Shaping a minibinder against LPS 3-alpha-galactosyltransferase

The binder covers an arginine-rich helix and the adjoining loop near the C-terminus of LPS 3-alpha-galactosyltransferase from Rhodobacterales. Each arginine offers a positively charged tip and a hydrocarbon stem, and an exposed leucine lies among them. All structures and outcomes here are computed predictions, not laboratory measurements.

Target sequence: MQELVSMVSHPVKIAFVTDRGYLRPTLVAMWSLLEHLSRPAEVHFWGDDLSEADWQAVSRVAAIRPDCRLITKALGAAELGAFSWESTYITAAAMGRLFLPRHVAGRILYVDGDTIIRGDVAPLFDLDLGGALIGAVRDDPTAKQMVKRGRGRKLRPAAVERVDGIAAYTDPARYFNSGVLLLDCDRIRATPGLLDQLEDVSAASAFAMGDQDHLNAIFANRTHLLNPAWNASWARAGLQRDLSRALGAEADELAPLPDTIIHFHGPRKPWLAPRRDLWNKTARATLSYRRQLRRYLRAFPDLAPPAKG

Starting binder: MEIDVSVDVNRARGRILVVLRDDDGILIYLVKDTPENRRDVEAIVAEARLMAAEDGREFRVERRVRDR

In silico complex, binder last:
């Protein structure tokens, strides 16, 4: 028994950060993750402005797995500091992930609430990060611009400005999306000054893309670029791998893994209705989301808080 | 309620139109008729069929081919 515990290693650690408006999408994401997970879980669920009933819903969804240990934290002035309290409902939802390394031991997977998981995320915990402090997937819009520029195509002026702005603090070809993050919390805490830099919400808020730009600046040259399957933009990881290949990615990033964490980034969310989609890139992923949502509502018919619009 | 899917292949225009209708609304998928896009079309049909089965709802698919 002791040797079996050692061979299995500790539970995998997953983090979600949400506010009341995003609670249902986040619960759908968490449920889908737990449905596919092959190992025991320690789930860190951080929430801003959640009611007691909201927290009970979190506990109930997490309890689908008897081997899930749920750890909750209410975000607010005490968590983010006094000056950030006045705007916490926006910055806490976006900024809460920055505080995970202070509070979590080991490796943790952070996942945005506008996702669904369709496979086992446990393999991410066996990856060798090669000395990097985090793992993340290339940002699809930025990678597109870098491939276009590298092929001699002219970028629109706004895209030039955006790419040149990124270049001030990191290599735009390696710019990553912050919606899925694999964090080595122990090494981040052990790096002098890094927690204070990471938790500087004022600095993060000054960037055009907030927490995402901030993380890219801090972890420049300290990021292992993950396979797009783990942050598949609207279920199109294959197209993302084509961009990665054009940018010189290594074989592991290019392996033809299935779309495992599907990320519905952008302002048009798949749970908004009524919706008529003529956008070819989004229709298939939207159907997958609607199917998962219908499965969730069948399992939890009394848990239907409003989705953030 | 049922889930209705129509798949319209327009050979003259080289396009495929997929329309999915159910009580959640309408999804429209309009693409060029390529091997990759045909696979996506079949993935949409397969996903809709699974959703109908999971919901205990009828599933109908109608396929049409046009030369104009």
């Amino acid at each position: 028994m002791q040797e079996l515990v050692s061979m299995v290693s500790h539970p995998v650690k997953i983090a979600f950060v949400t506010d009341r408006g995003y609670l249902r999408p986040t619960l759908v994401a968490m449920w889908s993750l737990l449905e596919h997970l092959s190992r025991p879980a320690e789930v860190h669920f951080w929430g801003d402005d959640l009611s007691e009933a909201d927290w009970q819903a979190v506990s109930r969804v997490a309890a689908i797995r008897p081997d899930c240990r749920l750890i909750t934290k209410a975000l607010g002035a005490a968590e983010l500091g006094a000056f950030s309290w006045e705007s916490t409902y926006i910055t806490a939802a976006a900024m809460g992930r920055l505080f995970l390394p202070r509070h979590v031991a080991g490796r943790i997977l952070y996942v945005d609430g506008d996702t669904i998981i369709r496979g086992d995320v446990a393999p991410l915990f066996d990856l060798d990060l090669g000395g990097a402090l985090i793992g993340a997937v290339r940002d699809d819009p930025t990678a597109k611009q870098m491939v276009k520029r590298g092929r001699g195509r002219k970028l629109r002026p706004a895209a030039v400005e955006r790419v040149d702005g990124i270049a001030a603090y990191t290599d735009p070809a390696r710019y990553f999306n912050s919606g899925v993050l694999l964090l080595d919390c122990d090494r981040i805490r052990a790096t002098p000054g890094l927690l204070d830099q990471l938790e500087d919400v004022s600095a993060a808020s000054a960037f055009a893309m907030g927490d995402q730009d901030h993380l890219n600046a801090i972890f420049a040259n300290r990021t292992h670029l993950l396979n797009p399957a783990w942050n598949a933009s609207w279920a199109r990881a294959g197209l993302q791998r084509d961009l990665s290949r054009a940018l010189g990615a290594e074989a592991d990033e290019l392996a033809p893994l299935p779309d495992t964490i599907i990320h519905f980034h952008g302002p048009r969310k798949p749970w908004l209705a009524p919706r008529r989609d003529l956008w070819n890139k989004t229709a298939r992923a939207t159907l997958s989301y609607r199917r998962q949502l219908r499965r969730y509502l069948r399992a939890f018919p009394d848990l239907a808080p409003p989705a953030k619009g | 309620m049922e889930i209705d899917v129509s798949v319209d292949v327009n050979r003259a225009r080289g396009r495929i139109l997929v329309v999915l209708r159910d009580d959640d609304g309408i999804l429209i998928y309009l693409v060029k008729d390529t091997p990759e896009n045909r696979r996506d079309v079949e993935a949409i049909v397969a996903e809709a069929r699974l959703m109908a089965a999971e919901d205990g709802r009828e599933f109908r698919v109608e396929r049409r081919v046009r030369d104009r």

The binder has 68 residues, so every higher residue number belongs to the target. At the start, its helix 1 sets D40, E47, E54 and D55 against target arginines, while L20, L27 and M51 surround target L287. A binder loop brings D23 and D24 to target R294. Each variant is made from, and compared with, the best design so far, called the baseline.

The first variant carries L50A, E54D and D55E, and it ranks higher. All three sit in helix 1. A50 still rests against target R291, and the shorter D54 keeps its salt bridge to R291 but loses the one to R295. E55 retains bridges to R294 and R298 and now also lies along R298. Elsewhere, E47 gains a hydrogen bond to S288 and D23 loses its bridge. The acids may fit the arginine spacing better, and this variant becomes the baseline.

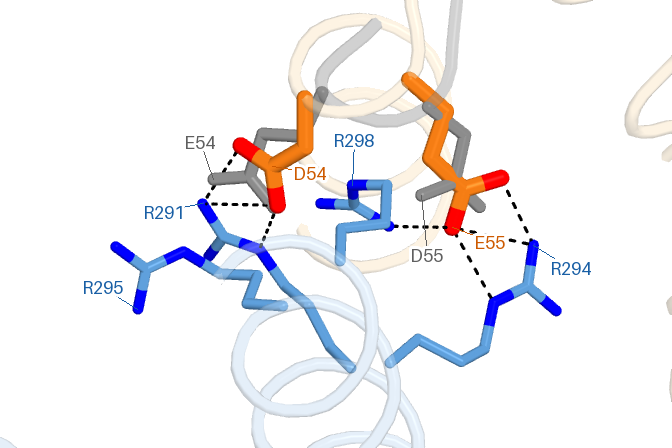
E54D and D55E, with old side chains gray, new ones orange, and target R291, R294, R295 and R298 blue. Here and below, any dashes link polar atoms that lie close in one sampled model; the text follows the consensus of the predictions, so the two can differ.

With V31P, M51Y and R57E, the design is far inferior by the score. It has no reliable placement on the target, so new contacts cannot be read. Proline may disrupt strand 3, and tyrosine may fit poorly where flexible M51 lay among target L287, R291 and R294.

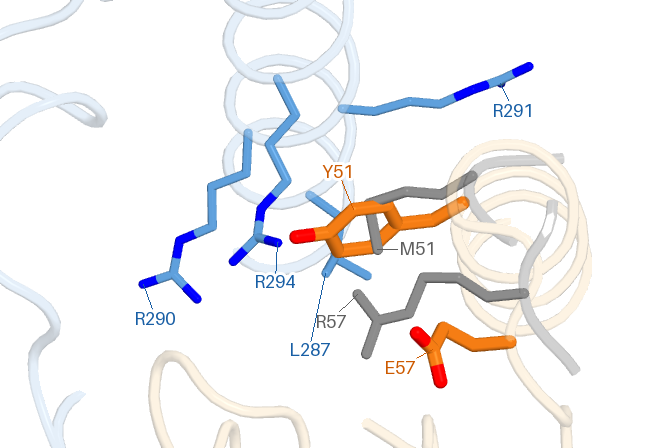
M51Y and R57E with target L287, R290, R291 and R294.

L30D, R57S and V61L leave the rank about the same. On strand 3, D30 makes a backbone hydrogen bond to target N280. S57 removes a positive charge near R294, and position 61 has no lasting contact before or after. These changes bring no net gain, and the baseline stays.

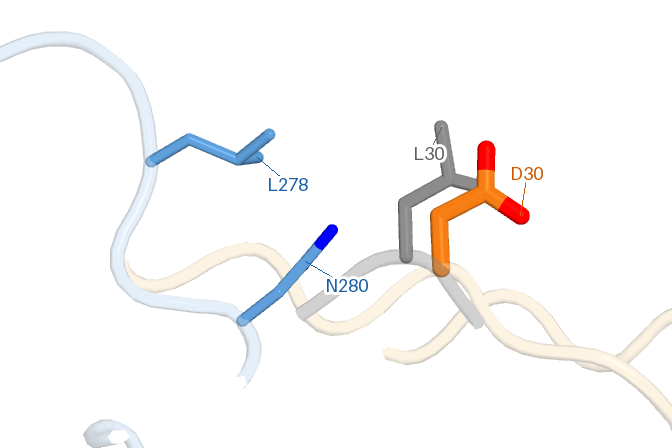
L30D beside target L278 and N280.

A variant with L20E, D24T and I44F ranks far lower. Its position on the target is uncertain. The swaps put a charge where leucine met target L287, remove the loop acid that paired with R294, and add bulk against R284. Any of these could be responsible.

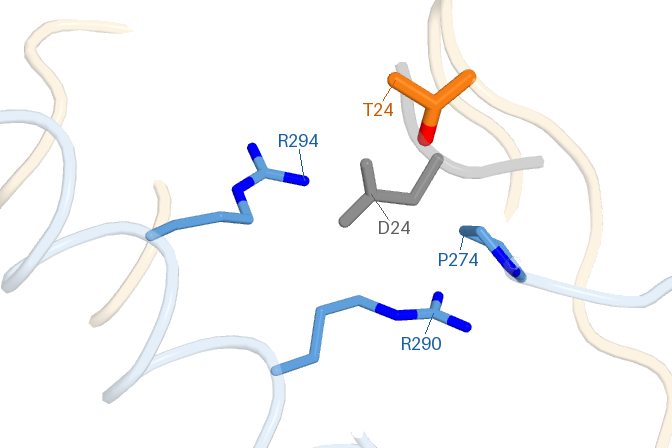
D24T, overlaid on the baseline pose, with target P274, R290 and R294.

Combining I26T, L27I, I44P and E55I also ranks far lower, with no dependable pose. Proline is likely to distort helix 1 where I44 met target R284, and isoleucine cannot replace the salt bridges from E55 to R294 and R298.

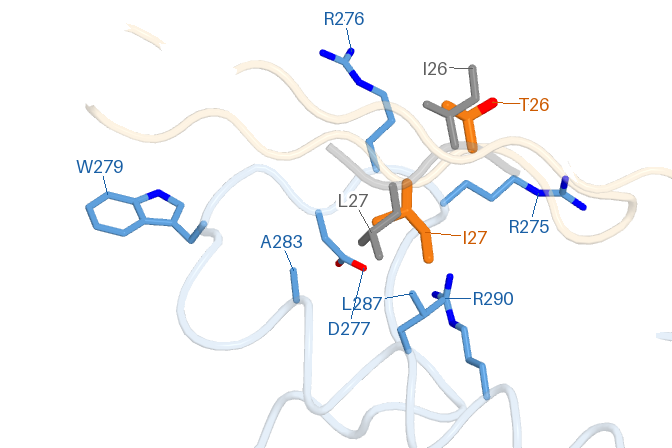
L27I and I26T with target residues including R275, R276 and L287.

The swaps D24K, E47R and A50E are far inferior by the score. The binder moves to another site, with K24 by target A74, R47 against L80 and E50 making no lasting contact. D24 had paired with R294, and E47 with R118 and R291, so reversing both charges plausibly drives the binder off the arginine patch.

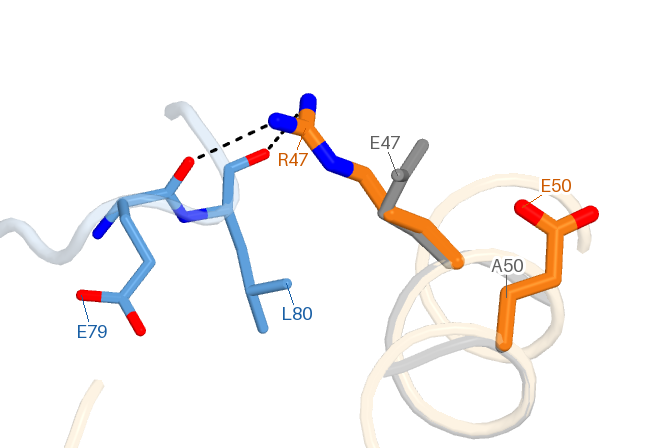
E47R and A50E with target E79 and L80, the baseline overlaid on the variant's pose.

D24I, Y29F and D54T together rank far lower, and no clear binding arrangement emerges. Two acids that paired with target R294 and R291 are gone, as is the hydroxyl of the ring that lay against N280 and A283. Lost charge pairing is a likely contributor.

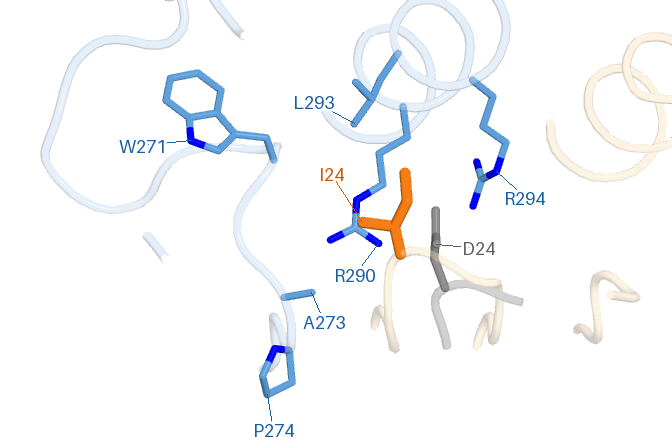
D24I with target residues including P274, R290 and R294.

The variant carrying L20I, I26W, D54E and E55Q is inferior by the score. I20 still meets target L287, W26 leans on R276, and E54 regains the bridge to R295. Neutral Q55, however, only rests against R294, where E55 paired with both R294 and R298. That loss may outweigh the added contacts.

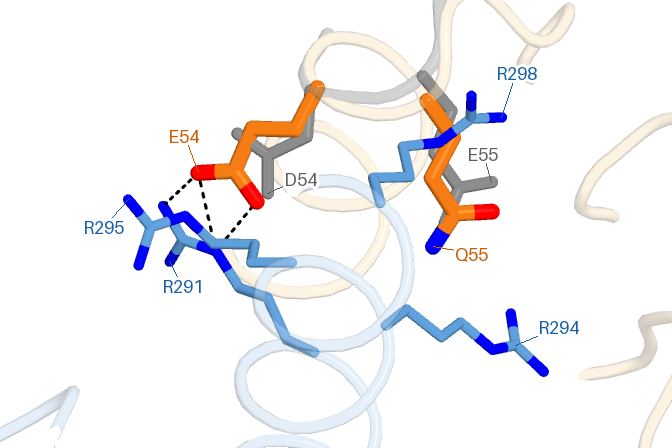
D54E and E55Q facing target R291, R294, R295 and R298.

With D24L, E47D and A50S, the design ranks far lower. E47 had reached target R118, L287, S288 and R291, whereas the shorter D47 pairs with R284, which binder D40 gives up. L24 touches R290 and R294 but cannot form a salt bridge, and S50 hydrogen-bonds to R291. The contacts suggest that reach matters at position 47 as well as charge.

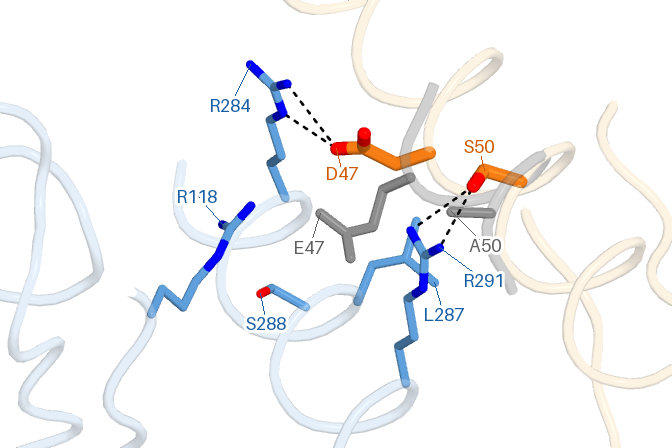
E47D and A50S with target R118, R284, L287, S288 and R291.

D22Y, L30N, M51W and R57W give a variant that ranks lower. Y22 trades a salt bridge with target R294 for a hydrogen bond to R290, and the backbone of N30 bonds to N280. Both tryptophans press against R294, which loses its bridge to E55 and gains one to D23. The large rings may disturb charge pairing around this arginine.

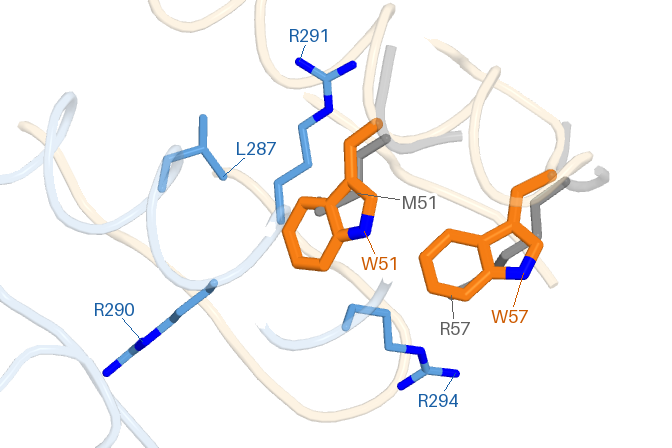
M51W and R57W with target L287, R290, R291 and R294.

The combination D22H, I26M, Y29F and D54A is far inferior by the score and cannot be placed with confidence. Like the earlier variant containing Y29F, it also removes acids facing target R294 and R291, so the hydroxyl's own contribution remains unresolved.

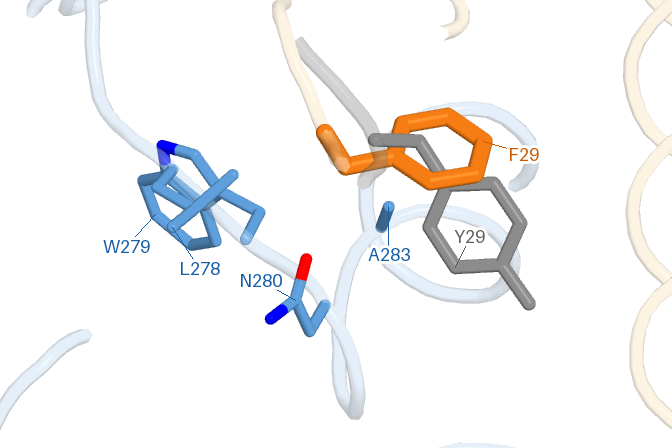
Y29F, overlaid on the baseline pose, with target L278, W279, N280 and A283.

A variant bearing D23E, D24W, Y29V and D54W ranks far lower, again without a trustworthy pose. Tryptophans replace acids that paired with target R294 and R291, and valine is probably too short to cover N280 and A283 as tyrosine did.

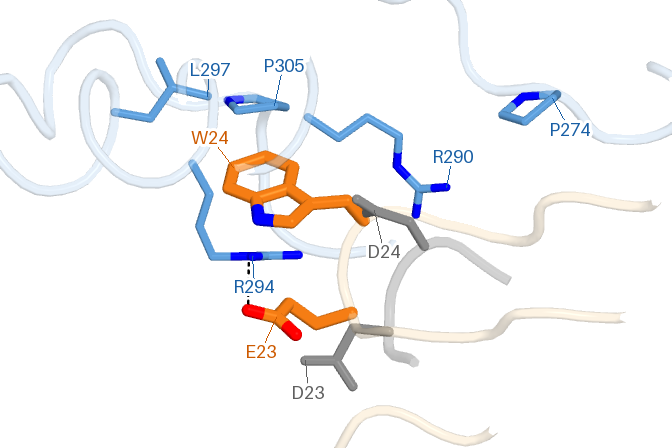
D24W and D23E with target residues including P274, R290 and R294.

L20V, Y29Q and E36R make the design superior by the score. On strand 2, V20 keeps the contact with target L287. Q29 still lies against N280 and A283 and adds a hydrogen bond to the A283 backbone. In helix 1, where E36 had no lasting contact, R36 reaches L239 and forms a salt bridge with D242. Either new polar contact could explain the gain, and all three swaps enter the baseline.

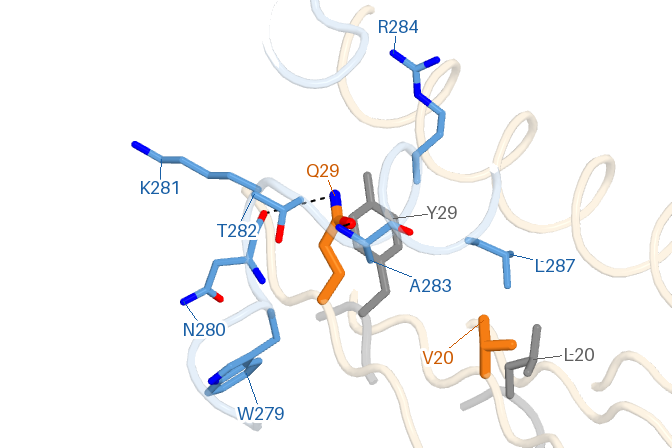
Y29Q and L20V with target residues including N280, A283 and L287.

Q29Y, L30R and V31A, all on strand 3, come out about level by the score. The restored Y29 only grazes the target and lacks the bond to A283. R30 rests on W279 as leucine did, and A31 loses a faint contact with N280. The result cautions against crediting Q29 alone for the previous gain. The baseline is unchanged.

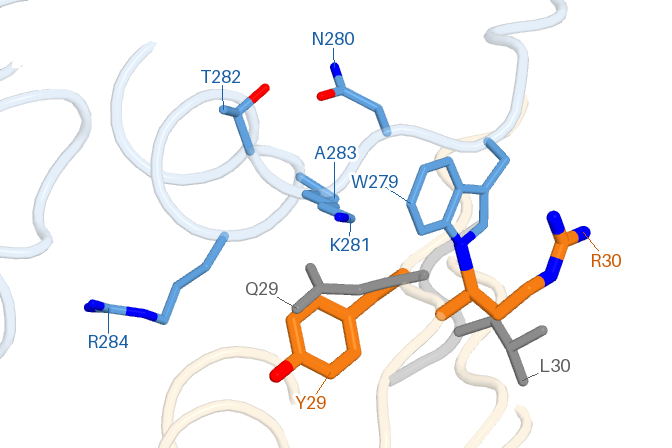
Q29Y and L30R beside target W279 through R284.

With D23M, I26P, L30Y and V61L, the variant ranks higher. M23 lies against target R294, which D23 only brushed, and P26 lightly meets P274. Y30 keeps the W279 contact and adds a backbone-to-backbone hydrogen bond with L278, while L61 makes no lasting contact. Target R290 gains a salt bridge from D22 and hydrogen bonds from the backbones of D24 and G25, suggesting a better-seated loop, perhaps stiffened by proline. All four swaps are carried forward.

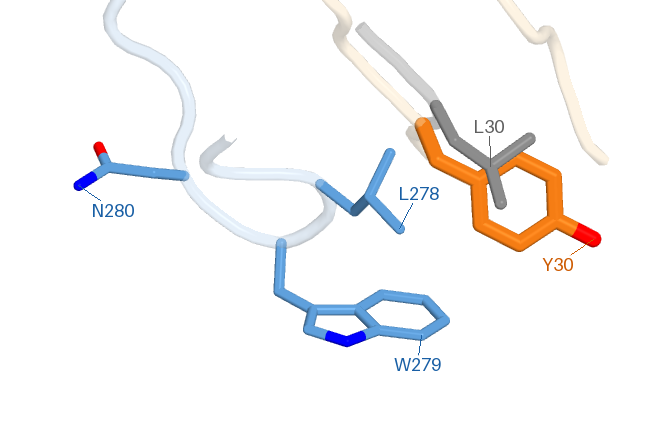
L30Y beside target L278, W279 and N280.

M23E, L27D, Q29F and A43D prove far inferior by the score. D27 and D43 form salt bridges with target R290 and R284, but L27's packing against T286 and L287 is gone. E23 leaves R294, F29 lacks the hydrogen bond to A283, and D22 and D24 let go of R290. Extra acids apparently cannot make up for lost packing and loop contacts.

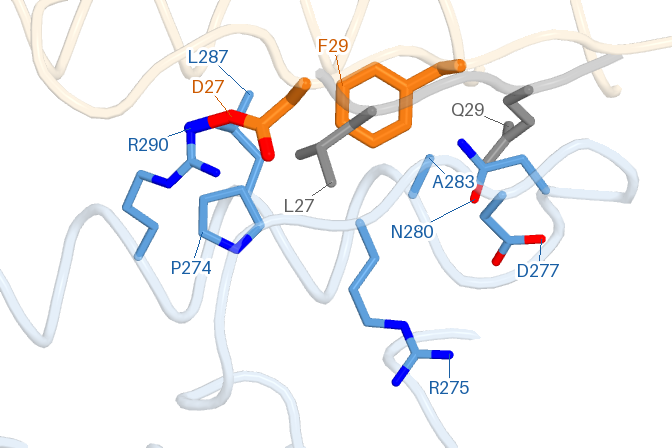
Q29F and L27D with target residues including A283, L287 and R290.

The variant with D22P, D24F and A43S ranks far lower. S43 touches target R284 much as alanine did, but P22 makes no lasting contact and F24 only skims P274. The loop's salt bridges to R290 and R294 vanish, and neighbouring M23, G25 and L27 lose contacts too, which points to the loop swaps as the likely cause.

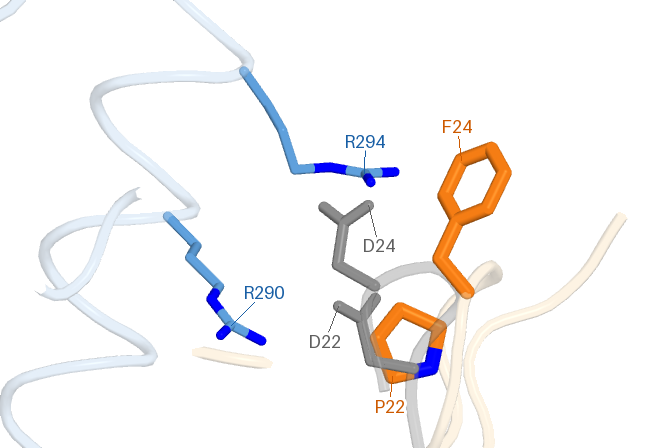
D24F and D22P with target R290 and R294.

The best design overall carries L20V, D23M, I26P, Y29Q, L30Y, E36R, L50A, E54D, D55E and V61L. It ranks far higher than the start, and its interface is predicted with confidence.

Final binder: MEIDVSVDVNRARGRILVVVRDMDGPLIQYVKDTPRNRRDVEAIVAEARAMAADEGREFRLERRVRDR

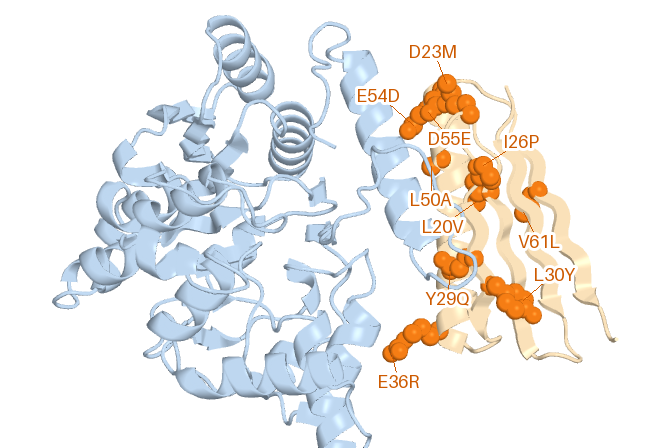
The final complex, with the target pale blue, the binder pale orange and side chains that differ from the start as orange spheres.

The predictions favor a binder that meets this target's arginines with well-placed acids around a small hydrophobic core. In the binder's loop, D22 and D24 engage target R290 and R294. Along helix 1, D40 pairs with R236 and R284, and D54 with R291, while the longer E47 reaches R118 and R291 and E55 reaches R294 and R298. Moderately sized nonpolar side chains at binder positions 20, 27 and 51 cover target L287. At the edges, the favored design has a side chain capable of hydrogen bonding at 29, tyrosine at 30 against W279, and arginine at 36 opposite D242.

Because the swaps come in groups, these preferences are inferences. The most consistent warning is to keep D24, since every variant that replaces it ranks far lower. The predictions also disfavor shortening or reversing the charge of E47, neutralizing 22, 54 or 55, and placing charge at 20 or 27, a purely nonpolar side chain at 29, a large ring at 51, or proline within strand 3 or helix 1.